# Side-chain substitutions in a minibinder against a winged helix-turn-helix regulator

The starting design is a helical minibinder of 76 residues, modelled against a winged helix-turn-helix transcriptional regulator from *Pseudoclavibacter*.

Starting design: DEEDEEIDEEIDEMADESLNSLPEDSEFARRLRRARASKRDDIETAATVLVEAVERGDVDVIRAALLEFLRGIRRS

Target: MVVTPTPDFAWPGAASAAPLDAASANALAHGLQVLADPTRLRILSLVAANPDRPTTVTELVAALGCAQSTASHHLRVLVDGGYLSYERSGTWGLYRLEAPRLLETSASIRPR

The predicted pose of the binder on its target:
């Protein structure tokens, strides 16, 4: 049995007058899946707390209290999703917040 | 920095619009509004609501929680 609430649609004048095509729907769904994880959201907040300098894996491991392999996995997912940028400096991996990507994901969800 | 101020202004505007668009009796909306007023809980509450909203497929709450989360981390 399916209980179907009345769907809300983006209405006239919206930037997305055309329905999302399959590629756009897949990209949005993937971007949301990347964000829908408590550890990854916590990583984003930790990186954002130091806007003047990039954050290292070692700092994140210390703050999260998790194994380095766990932190590295989440960081890779965030970088692949575009929410963090990665730069290698010698033996260190440096991560920065990509706030414009977060804003883009938010804007992709059409308001009424 | 002018560019950062314009981005933060856009975030604030979109976050306010999205939060105000939620039903007044929405538990998610009340949680987000209360957290913003406290300042201490804003980021953590927005993150929790975001995860819950994605699980439920509630796109309006997803947008509001994401914008509130973004607003919170930019101000911290």
């Amino acid at each position: 049995m399916v209980v179907t609430p009345t769907p809300d649609f983006a209405w006239p004048g919206a930037a997305s007058a055309a329905p999302l095509d399959a590629a756009s729907a897949n990209a949005l769904a993937h971007g949301l899946q990347v964000l829908a994880d408590p550890t990854r959201l916590r990583i984003l907040s930790l990186v954002a707390a130091n806007p003047d300098r990039p954050t290292t894996v070692t700092e994140l491991v210390a703050a999260l209290g998790c194994a380095q392999s766990t932190a590295s996995h989440h960081l890779r997912v965030l970088v692949d999703g575009g929410y963090l940028s990665y730069e290698r400096s010698g033996t260190w991996g440096l991560y920065r917040l990509e706030a414009p990507r977060l804003l883009e994901t938010s804007a992709s969800i059409r308001p009424r | 920095d002018e560019e950062d101020e314009e981005i933060d202004e856009e975030i604030d505007e979109m976050a306010d619009e999205s939060l105000n668009s939620l039903p007044e009796d929405s538990e998610f909306a009340r949680r987000l509004r209360r957290a913003r007023a406290s300042k201490r809980d804003d980021i953590e509450t927005a993150a929790t609501v975001l995860v819950e909203a994605v699980e439920r497929g509630d796109v309006d709450v997803i947008r509001a929680a994401l914008l509130e989360f973004l607003r919170g981390i930019r101000r911290s």

Binder helix 4 lays Ile62, Leu66, Phe69, Leu70 and Ile73 along a leucine-rich surface, while its Arg63 hydrogen-bonds to the target backbone. Helix 3 covers target Ala36 and Leu41, and helix 1 meets target Leu103 and Ala107.

All structures and binding outcomes are computed predictions, untested by experiment. Each round modifies the running best, and residues belong to the binder unless assigned to the target.

## Helix 4 and its flanking contacts

Round 1 introduces p.Phe28Pro/p.Ile62Met/p.Arg74Met. Phe28 has no stable target contact, Ile62 rests on target Leu32 and Ile109, and Arg74 on target Ala99. Together the substitutions make for a better predicted binder, which becomes the running best. Pro28 stays off the target, Met62 only grazes the same partners, and Met74 keeps target Ala99. The contacts do not explain the gain.

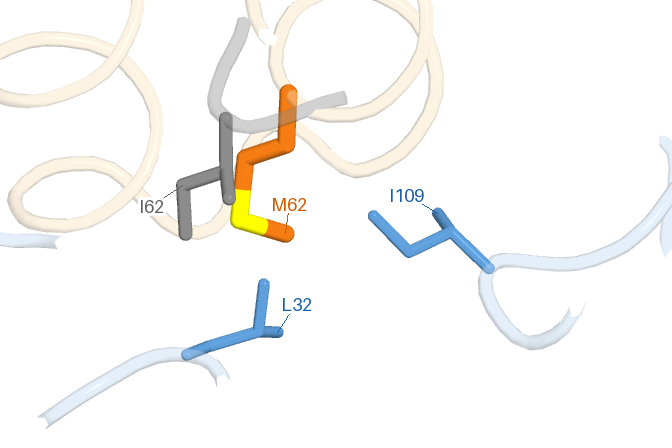
Substitution p.Ile62Met, with the old side chain in gray, the new in orange, and target Leu32 and Ile109 in blue. Each close-up shows one of several predicted models, with close polar atoms joined by dashes; only those that persist from model to model count as bonds in the text.

Round 2 tests p.Val51Tyr/p.Leu66Met/p.Ser76Val. Val51 meets target Ala36, Leu66 sits against target Leu35, Thr105 and Ser106, and Ser76 skims target Ala48 and Ala49. The variant is predicted to bind far more loosely and is dropped. It cannot be placed reliably on the target, perhaps because a bulky tyrosine or flexible methionine disturbs a close fit.

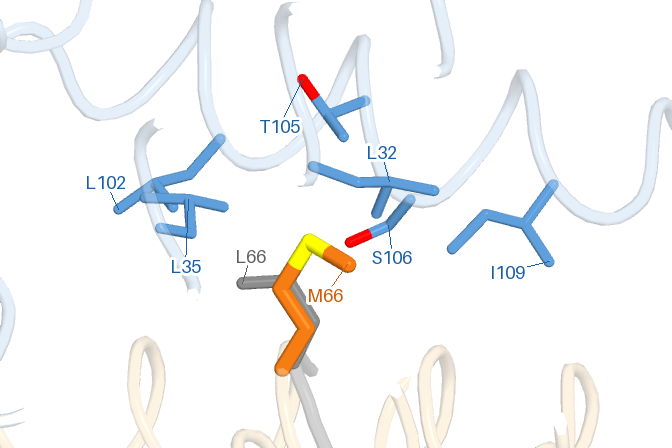
Substitution p.Leu66Met near target Leu35, Thr105 and Ser106.

Round 3 applies p.Leu66Met/p.Phe69Val/p.Met74Phe, altering Leu66 again alongside Phe69, which covers target Leu41 and Leu44, and Met74, which touches target Ala99. In the running best, this set shifts predicted binding very unfavorably and is discarded. No dependable arrangement emerges. Valine may leave a gap where the aromatic ring lay, although p.Leu66Met, shared with round 2, is also suspect.

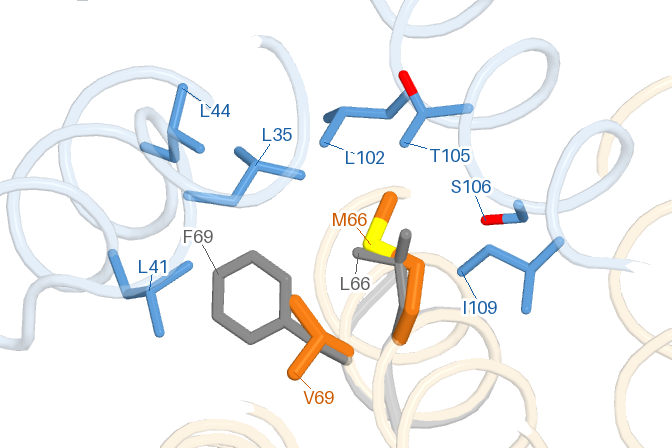
Substitutions p.Leu66Met/p.Phe69Val, overlaid on the earlier pose, near target Leu35, Leu41, Leu44 and Ser106.

Round 4 makes p.Asp60Lys, where the aspartate brushes target Pro111. The result is an essentially unchanged binder in the prediction, so Asp60 stays. Lys60 lightly touches target Arg112 instead. Tolerance of a charge reversal suggests that this peripheral side chain contributes little here.

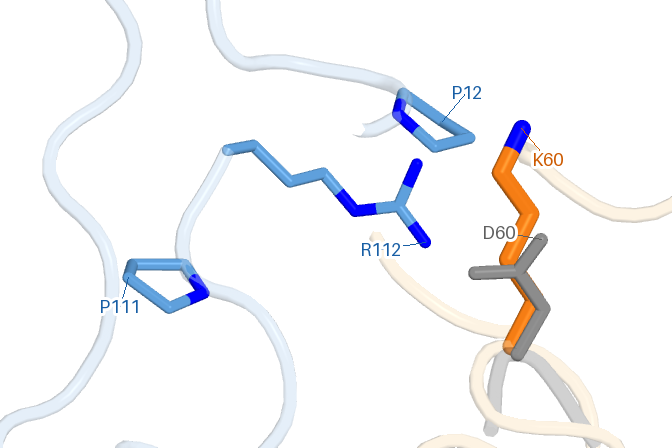
Substitution p.Asp60Lys near target Pro12, Pro111 and Arg112.

Round 5 combines p.Ile7His/p.Arg63Ile/p.Ile73Leu. Ile7 contacts target Pro100 and Leu103, Arg63 hydrogen-bonds to the backbone of target Ser106 and Ile109, and Ile73 nestles among target Ser45, Ala48 and Leu97. Modelled binding is much looser, and the set is rejected. The binding geometry becomes uncertain. Isoleucine cannot replace arginine's side-chain hydrogen bonds, one possible cause among several.

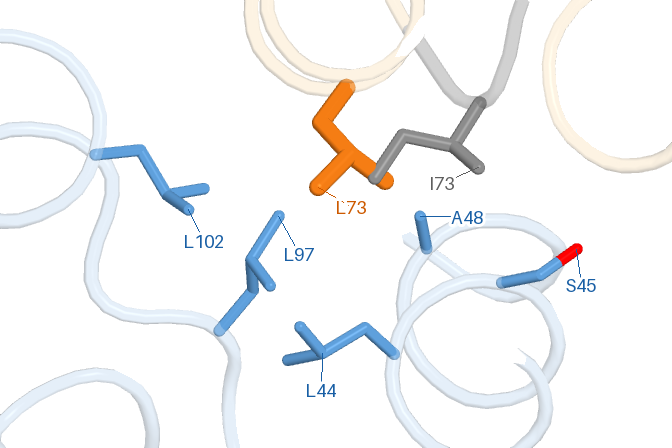
Substitution p.Ile73Leu near target Ser45, Ala48 and Leu97.

## Helix 1 and the start of helix 4

Round 6 introduces p.Met14Leu/p.Val59Thr. Met14 lies against target Leu103 and Ala107, and Val59 against target Trp11. The pair shifts predicted binding very favorably and is carried forward. Leu14 only brushes target Leu103, while Thr59 lightly meets target Ile109, Arg110 and Arg112. A hydroxyl may suit the target's charged tail, but these light contacts hardly explain so large a gain.

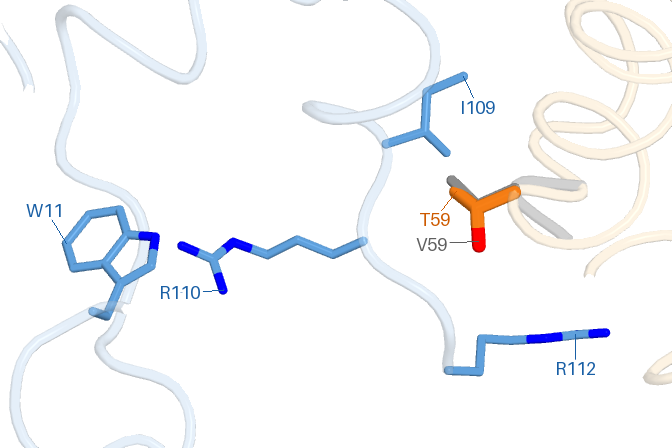
Substitution p.Val59Thr near target Trp11, Ile109, Arg110 and Arg112.

Round 7 tests p.Ile11Asp/p.Asp58Glu. Ile11 leans on target Leu103, whereas Asp58, in a loop, has no persistent partner on the target. The pair makes for a far worse predicted binder and is dropped. Asp11 scarcely reaches the leucine, and Glu58 remains unengaged. Replacing a hydrophobic contact with a carboxylate, which is costly to strip of water, seems the likelier cause.

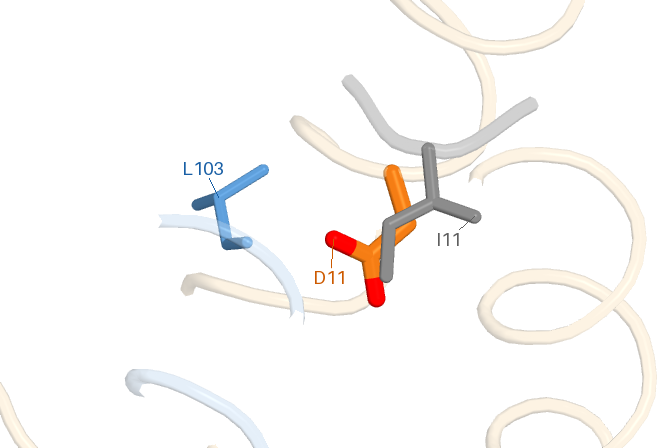
Substitution p.Ile11Asp beside target Leu103.

## Helix 3, helix 4 and the binder's C-terminus

Round 8 applies p.Glu3Ser/p.Met74Arg/p.Ser76Arg. Glu3 makes no lasting target contact, Met74 rests on target Ala99, and Ser76 grazes target Ala48 and Ala49. The variant is expected to bind much more loosely and is set aside. Ser3 stays free, Arg74 retains target Ala99, and Arg76 disengages. Added positive charge may be unwelcome here, consistent with round 1, though neither round isolates it.

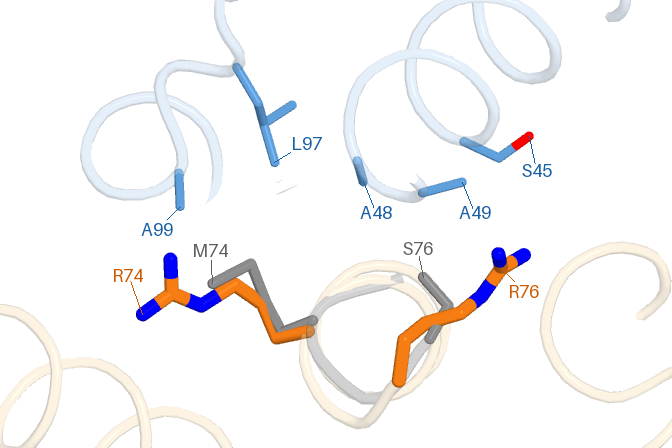
Substitutions p.Met74Arg/p.Ser76Arg near target Ala48, Ala49 and Ala99.

Round 9 combines p.Ile43Tyr/p.Val51Ala/p.Met74Val. Ile43 just reaches target Ser45, while Val51 and Met74 contact target Ala36 and Ala99, respectively. Computed binding shifts sharply for the worse, and the running best stands. The complex has no trustworthy model. Shortening two nonpolar side chains could remove packing, or the tyrosine could intrude.

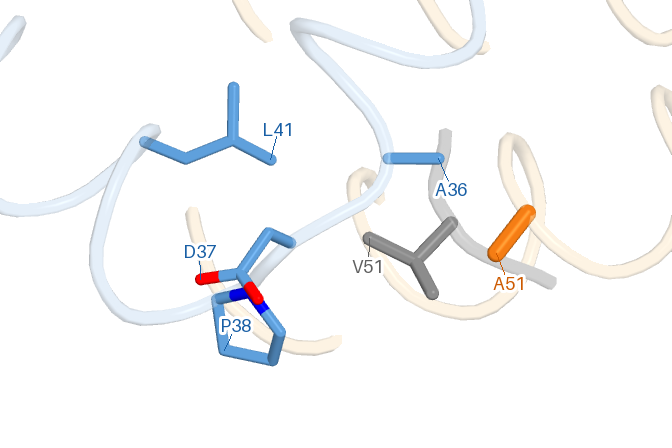
Substitution p.Val51Ala near target Ala36, Asp37, Pro38 and Leu41.

Round 10 makes p.Ile43Asn/p.Leu67Arg, where Ile43 skims target Ser45 and Leu67 presses on target Ser106. This yields a far worse predicted binder, which is discarded. Its position on the target is unresolved. A long, charged side chain beside the hydrophobic face of helix 4 is a plausible liability, but the asparagine may also contribute.

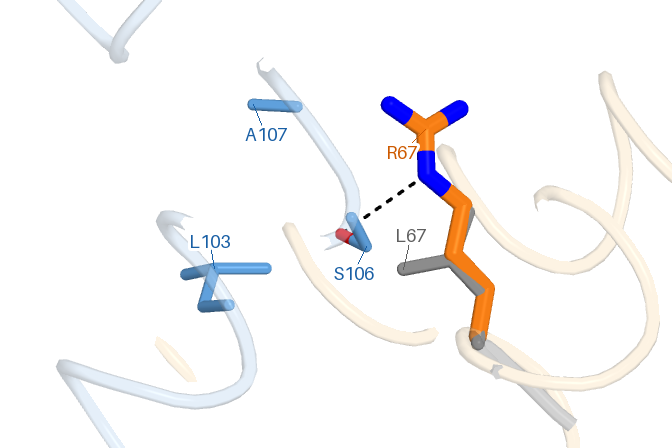
Substitution p.Leu67Arg near target Leu103, Ser106 and Ala107.

Round 11 tests p.Ser76Gln, at the terminal serine that grazes target Ala48 and Ala49. The variant is predicted to bind more tightly and becomes the running best. Gln76 hydrogen-bonds to the backbone of target Ser45 and settles against target Ala49. The gain belongs to this substitution alone, probably because its neutral amide spans a distance that serine cannot.

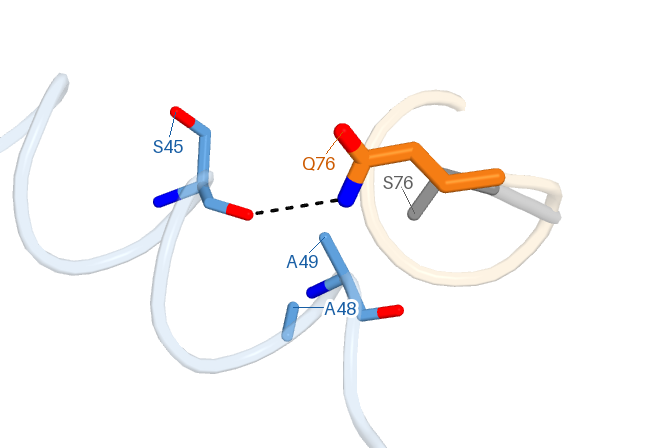
Substitution p.Ser76Gln near target Ser45, Ala48 and Ala49.

Round 12 introduces p.Arg63Phe/p.Leu66Val/p.Ile73Phe. Arg63 bonds to the backbone of target Ser106, Leu66 contacts target Leu35, Thr105 and Ser106, and Ile73 meets target Ser45, Ala48 and Leu97. The set moves predicted binding very unfavorably and is rejected. No convincing placement is found. A lost hydrogen bond, underfilling at position 66 and crowding at 73 are all possible reasons.

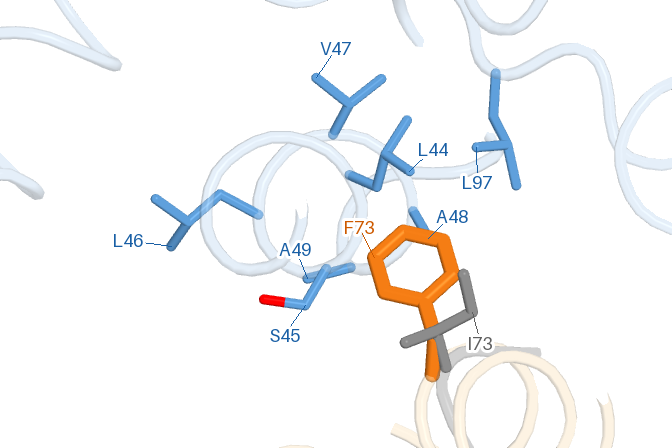
Substitution p.Ile73Phe, overlaid on the earlier pose, near target Ser45, Ala48 and Leu97.

Round 13 applies p.Asp1Ser/p.Val51Ile/p.Val54Ile. Asp1 has no regular target contact, and both valines touch target Ala36. These substitutions make for a better modelled binder and are kept. Ser1 remains unengaged and Ile54 keeps the same partner, while Ile51 now spans target Ala36, Asp37, Pro38 and Leu41. Its extra carbon likely fills spare room while preserving valine's branched shape, though its effect is not isolated.

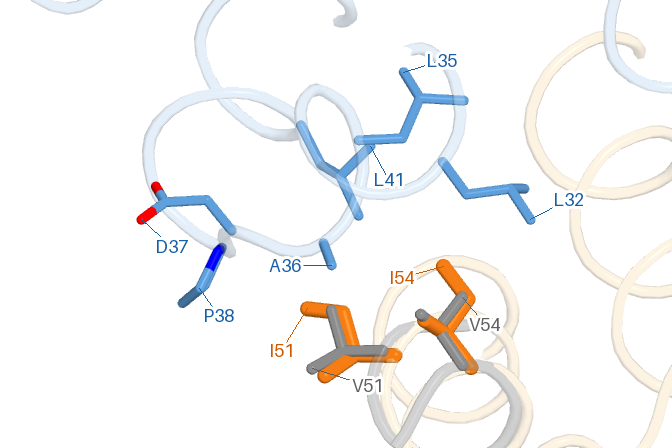
Substitutions p.Val51Ile/p.Val54Ile near target Ala36, Asp37, Pro38 and Leu41.

## Around the target's tail and Ser45

Round 14 combines p.Ile7Leu/p.Ala47Ser/p.Arg63Gln. Ile7 contacts target Ala99, Pro100 and Leu103, Ala47 meets target Leu41, and Arg63 bonds to the backbone of target Ser106. The variant is predicted to bind much like the running best and is not adopted. Leu7 keeps only target Pro100, Ser47 retains target Leu41, and Gln63 hydrogen-bonds to the backbone of target Ser106 and Arg110. Glutamine appears able to replace arginine as a donor.

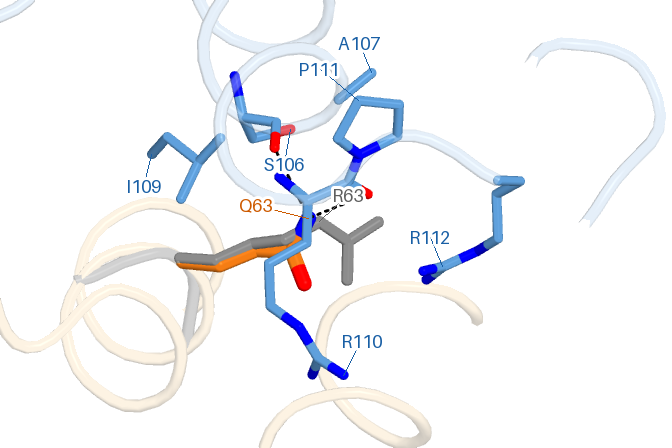
Substitution p.Arg63Gln near target Ser106, Ile109 and Arg110.

Round 15 tests p.Thr59Pro/p.Arg63Gln, at two residues that lean on target Ile109. The pair leaves computed binding about where it was, and the running best stands. Pro59 contacts target Arg110, and Gln63 repeats its backbone bonds. Proline is often tolerated at a helix start, and position 63 again seems not to need a charge.

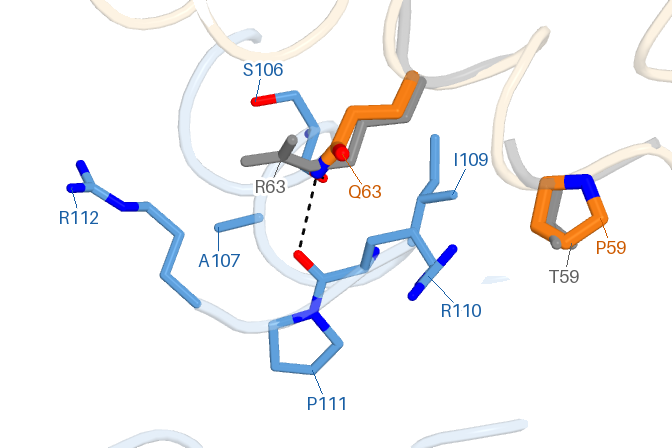
Substitutions p.Thr59Pro/p.Arg63Gln near target Ser106, Ile109 and Arg110.

Round 16 makes p.Asp60Gly/p.Met62Trp/p.Leu66Asn. Asp60 by now hydrogen-bonds to the backbone of target Arg112, Met62 rests on target Leu32 and Ile109, and Leu66 on target Leu35, Thr105 and Ser106. The outcome is a far worse predicted binder, which is dropped. Its contacts cannot be assigned reliably. Glycine may loosen the helix, tryptophan may crowd its site, and asparagine may bury an unpaired amide.

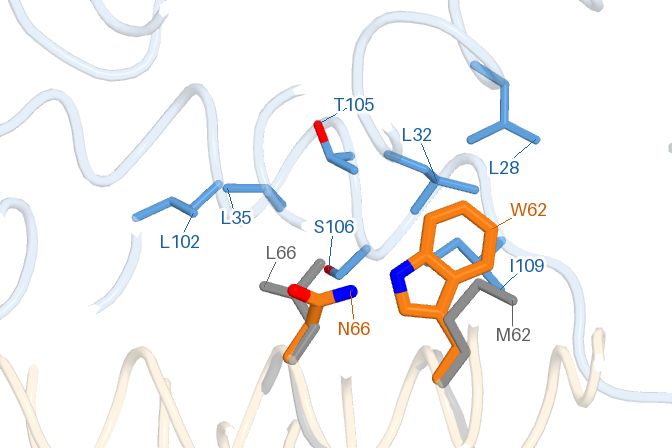
Substitutions p.Met62Trp/p.Leu66Asn, overlaid on the earlier pose, near target Leu32, Leu35, Ser106 and Ile109.

Round 17 introduces p.Ile43Lys/p.Gln76Glu. Ile43 brushes target Ser45, while Gln76 bonds to that residue's backbone and contacts target Ala49. The variant is expected to bind more loosely and is not kept. Lys43 still skims the serine, but Glu76 loses the hydrogen bond and only grazes target Ala49. Elsewhere, Ile7 leaves target Ala99 and Leu103. A carboxylate's inability to donate a hydrogen bond is a likely factor, though the lysine may share responsibility.

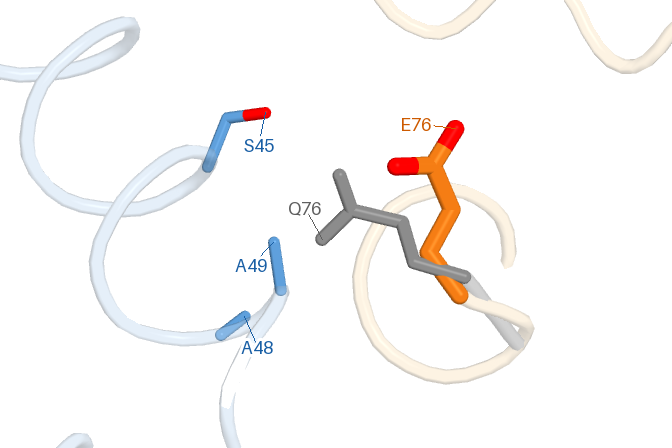
Substitution p.Gln76Glu near target Ser45, Ala48 and Ala49.

## The whole interface

The overall best is the round 13 design, which also carries the substitutions of rounds 1, 6 and 11. Its interface is modelled with confidence, and its predicted binding is far better than that of the starting design.

Final design: SEEDEEIDEEIDELADESLNSLPEDSEPARRLRRARASKRDDIETAATVLIEAIERGDTDVMRAALLEFLRGIMRQ

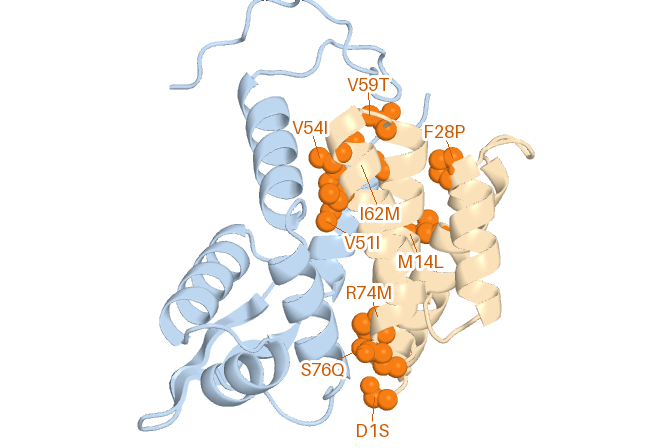
The final complex, with the target in pale blue, the binder in pale orange, and side chains that differ from the start as orange spheres.

The predictions favor a hydrophobic face on helix 4: Leu66 against target Leu35, Leu67 against target Ser106, Phe69 over target Leu41 and Leu44, Leu70 (never varied) on target Leu102 and Leu103, and Ile73 by target Ala48 and Leu97. Met62 and Met74 flank this face. Nonpolar support comes from Ile7 and Ile11 at target Leu103, and from Ile51 and Ile54 around target Ala36.

At the edges, the predictions favor hydrogen-bond donors that reach the target backbone, namely arginine or glutamine at position 63 and glutamine at 76. Leu14 and Thr59 are strongly favored as a pair.

They argue against reshaping positions 66, 69 and 73, against alanine or tyrosine at 51, and against charge at 11, 67, 74 or 76. Each of these cautions rests on combined substitutions, so the cost of any single change remains an inference.